Substitutions in a minibinder against a bacterial thioesterase-like protein

Target, a bacterial thioesterase-like protein: MTLPETHLTVKSEWIDHNGHMNVAFYVLAFDQATDQVYETWGLGLDYPDREQHSIFTIGMNVDYLSEAFQGDPLRVETQLIDMDHKRIHYLHSMYHATGNQLLARNECLCMNIDLATRRSASFPASVIALLNPVMTEHRQLAPPANVGRLLEIRKDSAAVK

Starting binder: MPRRRLRGLELSLRVRVNRRGEVEILDARSNRPIRPEDYEVRVIYSQIFEFRGFRFRNSLIQIRFPETGDALLFRFSSLDDDFEVQINVRRVF

Predicted starting complex, target first:
């Protein structure tokens, strides 16, 4: 199986004075990957109107590991790391598309919010129906290294060996 | 003696939006506010919708720290002043 992918090219407006992709725009690329997977997970732009819920980012790690240059082809892969009834934890990994060099990572922890109550709430059944197969499939992959720094879904520390 | 070749940069921030729609940033370790003059905020785009008289906003926000030259972009969702994002950054280069 393959992880969801987002492909993009480093734009000229993303370049700093040294000809390198400004680190702030690494996250713009990650945001595009987020939009793409959210559409398939039932968490896209219509989610508030459809379910009166929204998905809020409550934590984010960004690791900038190597430089990128104007015109570089980028591939962002997304892995759903963990979920429960109201939270998702996922990782975007950005690679240079021709050499597979890892350039950056963006790890996100998000919480489902009921807009009527303005509090966290369980995902609607329609969203769970979309997320559960993704979690089952992605759980089969090797765990990514160095994730969960201050962002993991806490279940019970006694369950960690 | 080399001045700076390559070093890790780590930032840990709590970012929130107050009732006036203003971005506030705290150092997550000390939980102290970062002075507003020490950062610049730019909204790259926003999606705004209303539900039951409340305004919800999903935004891509740029935060820049002129003194250090650091810049961050992140997705931020706001619903009054009760929501915040923990952001941790590590830069090798």

All structures and outcomes below are computed predictions, and none has been tested experimentally.

1. When N88Y/F93E was applied to the binder, predicted binding fell sharply. Phe93 had rested against target Val23 and Tyr64 through Glu67, whereas Glu93 found no lasting partner. Tyr88 kept the backbone pairing with target Met60 and Val62 but exchanged a hydrogen bond to Asn61 for packing against Asn61, Leu150 and Leu151. Losing the terminal aromatic ring plausibly cost most, although the substitutions were not separated.

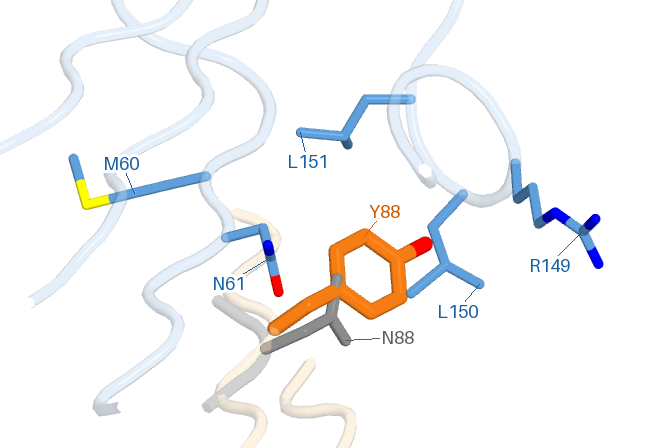
N88Y near target Met60, Asn61, Leu150 and Leu151, with the old side chain gray, the new one orange and target residues blue. Only one of the repeated predictions is pictured each time, with dashes for its possible hydrogen bonds; the text counts only contacts that most of the models share.

2. With F54I/N58I, the binder was predicted to grip the target about as well as before. Position 54 moved from target Arg118 to Leu115, and Ile58 lost the marginal contact Asn58 had made with target Ser54. A new salt bridge from binder Arg52 to target Asp49 may have offset contacts lost by binder Tyr45 and Phe51. The starting design remained the running best.

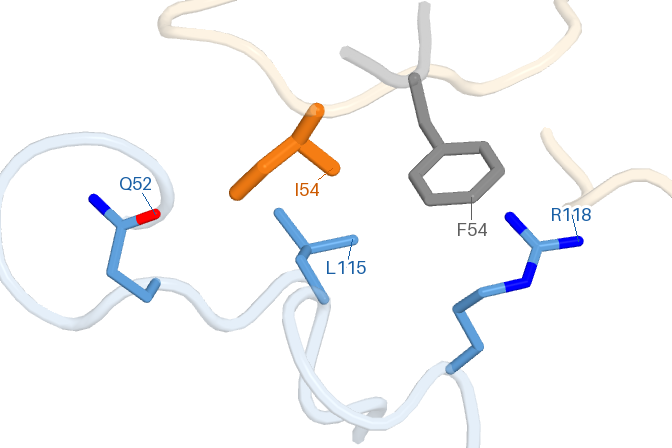
F54I with target Gln52, Leu115 and Arg118.

3. The Y45E/R91K variant was expected to bind about as well as the running best and was not retained. Glu45 lost the tyrosine's hydrogen bond to target Asp31, and binder Arg75 lost its salt bridge to target Asp35. Lys91, on the binder's final strand, kept contact with target Tyr64 and added Val23. Either this compensated or the lost bonds contributed little.

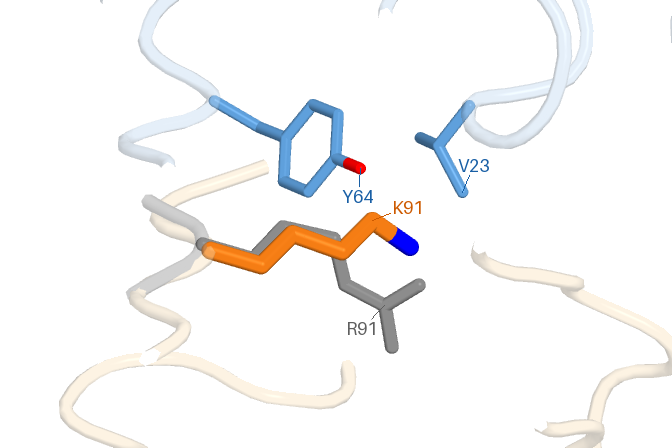
R91K with target Val23 and Tyr64.

4. After L72F/F93Y, the modelled interaction was essentially undisturbed, and the running best stood. Phe72 lay against target Tyr64, which Leu72 had only grazed. Tyr93 gave up target Val23 but still covered Tyr64 through Glu67, suggesting that this patch accepted either aromatic ring more readily than the glutamate of step 1.

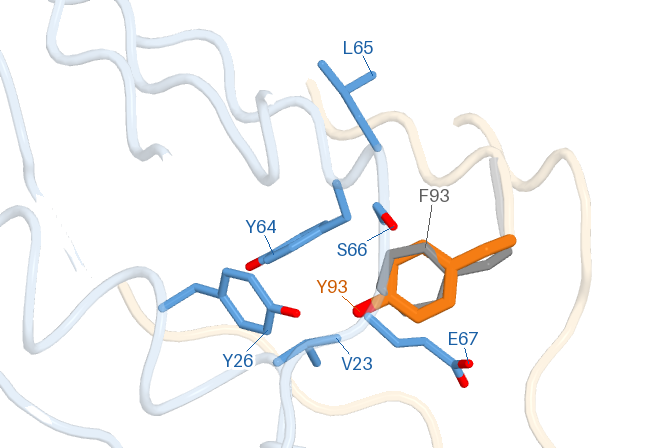
F93Y with target Val23, Tyr26 and Tyr64 through Glu67.

5. For L73W/Q86F, predicted binding deteriorated greatly, and the pair was discarded. Leu73 had met the target helix at Ala24 and Val27, but Trp73 touched only Ala24. Phe86 preserved the backbone bonds to target Ile58 and Met60. The binder shifted, losing the links from Tyr45 to target Asp31 and from Arg75 to target Asp35. The indole may have been too bulky beside the helix, though Phe86 could also have contributed.

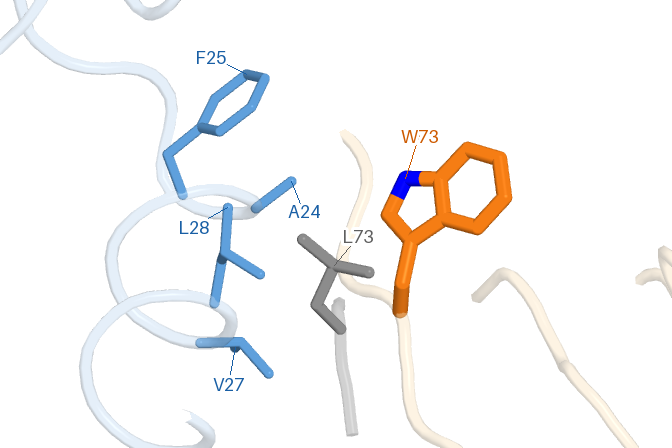
L73W with target Ala24, Phe25, Val27 and Leu28.

6. When R52P/F83Y was applied, predicted binding rose, and the variant became the running best. Tyr83 kept the ring contact with target Phe56, while its hydroxyl allowed a hydrogen bond to the backbone of target Thr57. Pro52 made no stable contact, where Arg52 had only brushed target Ala116, but may have stiffened its loop. Nearby, binder Phe49 gained target Asp49, and binder Phe54 moved from target Arg118 to Leu115 and Ala116. Either substitution could have produced the gain.

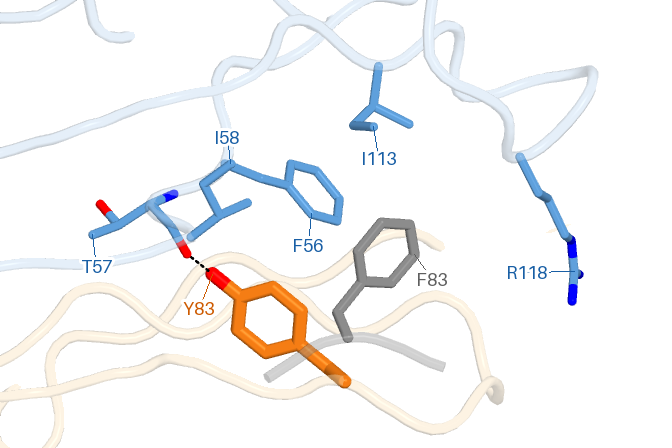
F83Y with target Phe56, Thr57, Ile58 and Arg118.

7. With F49M/R91K, the binder was predicted to hold the target less well, so neither substitution was kept. Phe49 had spanned target Pro48 and Asp49, but Met49 reached only Pro48. Lys91 again added target Val23. Because R91K had been tolerated in step 3, albeit in a different background, the likelier cause was replacing a flat ring with a flexible chain against this target loop.

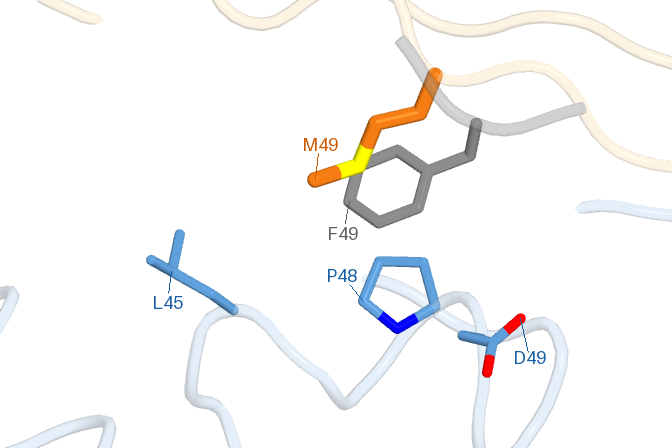
F49M with target Leu45, Pro48 and Asp49.

8. The L73A/D81E variant was expected to bind better and became the running best. Ala73 kept target Val27 and released Leu28, which binder Ile44 picked up, while binder Gln62 bonded to the backbone of target Ala24. The smaller side chain may have let the sheet settle against the helix. In the loop, the longer Glu81 formed a salt bridge with target Arg118, where Asp81 had lacked a stable partner. A like-charge approach between binder Arg90 and target Arg149 also disappeared.

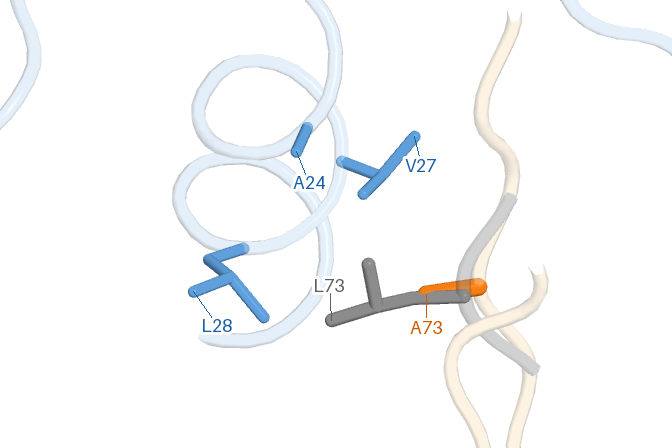
L73A with target Ala24, Val27 and Leu28.

9. Owing to L79M/R91Q, the modelled interaction was undermined, and the running best was unchanged. Met79 contacted target Phe56, Leu115 and Arg118 just as Leu79 had, and Gln91 stayed against target Tyr64. The contacts did not explain the decline.

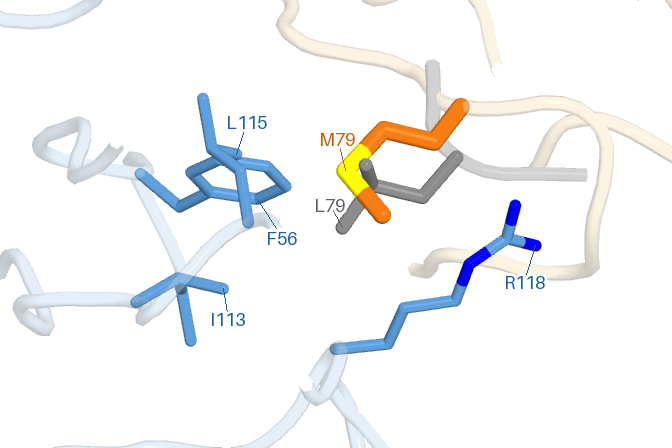
L79M with target Phe56, Ile113, Leu115 and Arg118.

10. For L72F/S77D, predicted binding persisted almost unchanged, and the pair was not adopted. Phe72 gave up the leucine's packing on target Met60 and only skimmed Val27 and Val62. Asp77 stayed against target Phe56, as Ser77 had. A salt bridge gained between binder Asp80 and target Arg118 may have balanced the losses.

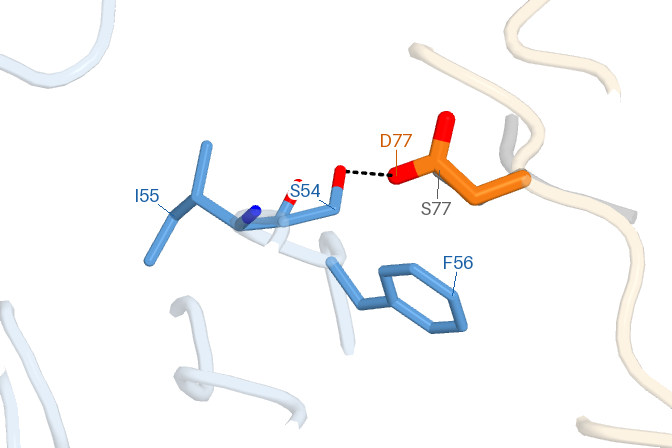
S77D with target Ser54, Ile55 and Phe56.

11. When F51V/Y83D was applied, predicted binding went down, and the running best stood. Phe51 had lain against target Pro48, Gln52 and Leu115, but the shorter Val51 scarcely reached Gln52 and Leu115. Asp83 lost the bond to the target Thr57 backbone and most of the contact with target Phe56. Each substitution removed an aromatic ring from a largely nonpolar surface, so both may have contributed.

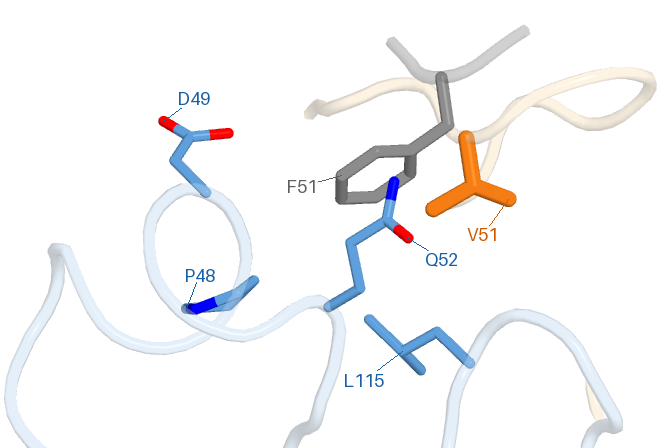
F51V with target Pro48, Asp49, Gln52 and Leu115.

12. With Q47L/E81I, the binder was predicted to grip more tightly, giving a new running best. Leu47, like Gln47, only grazed target Leu45. Ile81 exchanged the salt bridge to target Arg118 for packing against target Phe56 and Arg118, while binder Asp80 took over the charge pairing. The loop thus engaged both the arginine's charge and the nonpolar surface beside it, a plausible source of the gain, although E81I was not tried alone.

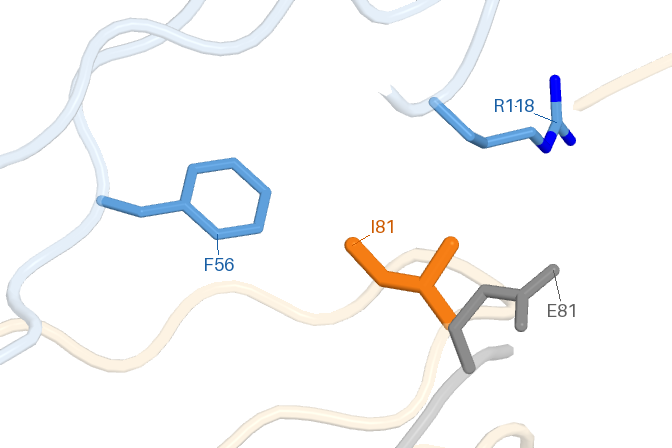
E81I with target Phe56 and Arg118.

13. The V85Q/R91V variant was expected to be less able to bind and was set aside. Gln85 still contacted target Thr57 and Ile58, while Val91 kept target Tyr64 but lost the arginine's reach to Val23. Binder Ile87 left target Met60, Ile81 left target Phe56, and Ala71 lost its backbone bond to target Tyr64. Replacing a strand-favoring valine at position 85, or shortening position 91, may have loosened the fit along the paired strand.

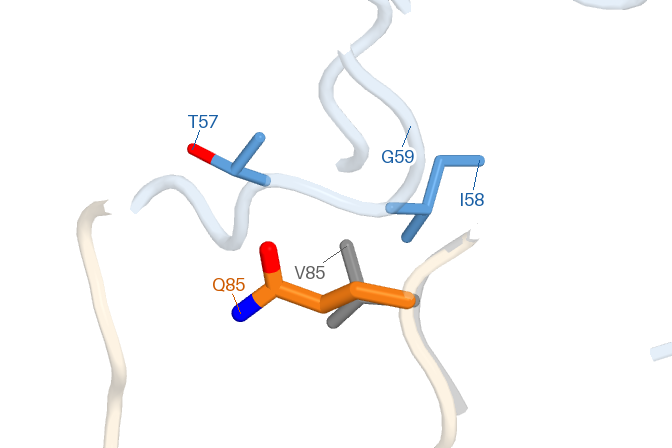
V85Q with target Thr57, Ile58 and Gly59.

14. Because of A73L/I81T, the modelled interaction was severely undermined, and neither substitution was carried forward. Leu73 touched target Leu28 and Asp31 as well as Val27, but binder Tyr45 lost its hold on target Asp31. The smaller, polar Thr81 left target Phe56 and Arg118, and the salt bridge from binder Asp80 broke. Crowding at position 73 would fit steps 5 and 8, but could not be separated from the loop's losses.

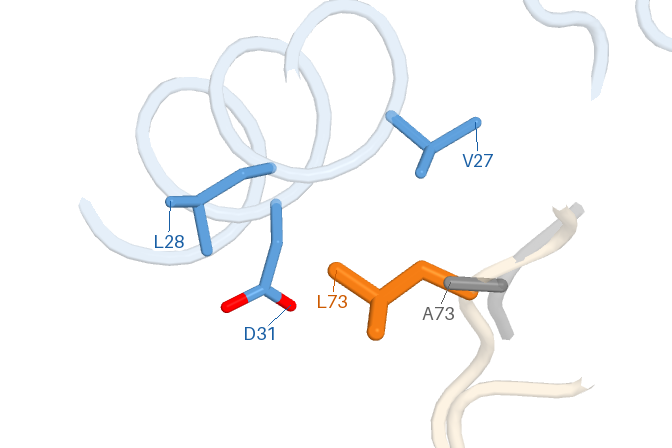
A73L with target Val27, Leu28 and Asp31.

15. For F49S/R75Y, predicted binding deteriorated sharply, leaving the running best in place. Ser49 lost the ring's contacts with target Pro48 and Asp49. Arg75 had formed salt bridges with target Asp31 and Asp35 and lain against Thr34, whereas Tyr75 only packed against and hydrogen-bonded to Asp31. The acidic helix face probably needed a positive charge, and the loss at position 49 was consistent with step 7.

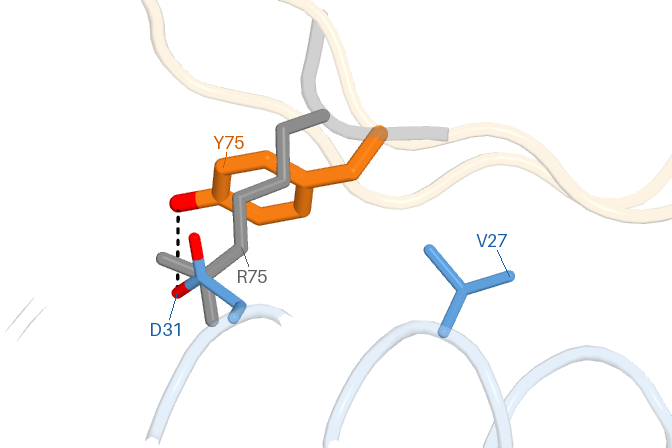
R75Y with target Val27 and Asp31, the old binder laid onto the new pose.

The best design overall came from step 12 and carried Q47L/R52P/L73A/D81I/F83Y. It was predicted to bind far better than the starting design, with a confidently modelled interface.

Final binder: MPRRRLRGLELSLRVRVNRRGEVEILDARSNRPIRPEDYEVRVIYSLIFEFPGFRFRNSLIQIRFPETGDALAFRFSSLDIDYEVQINVRRVF

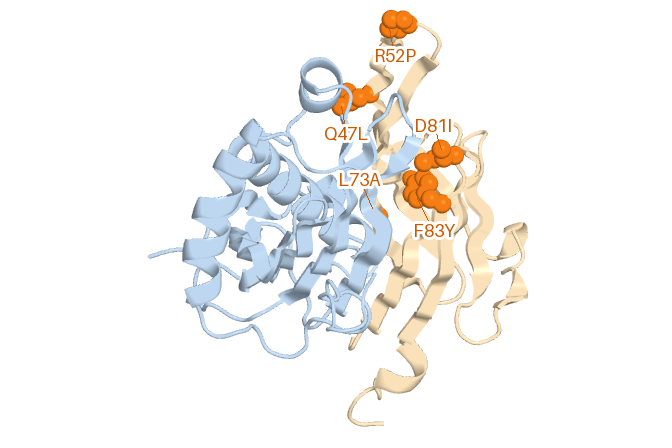
The final complex, with the target pale blue, the binder pale orange and side chains differing from the start as orange spheres.

The predictions favor a binder whose final strand pairs through the backbone of positions 86, 88, 90 and 92 with the target strand from Ile58 to Tyr64. Along it, they favor valine at 85, a long basic side chain at 91 and an aromatic ring at 93 against target Tyr64 through Glu67. Facing the target helix, they favor a small residue at binder position 73 and arginine at 75 for target Asp31 and Asp35.

Around target Pro48, Phe56 and Leu115, the preferred binder side chains are aromatic at 49, 51 and 83 and branched and nonpolar at 79 and 81, with Asp80 pairing with target Arg118. Binder positions 45, 54, 58, 72 and 77 appeared more tolerant. The predictions disfavor bulk at 73, loss of charge at 75, and small or acidic replacements for the rings at 49, 51, 83 and 93. Because substitutions were always made in pairs, each single-position preference remains an inference.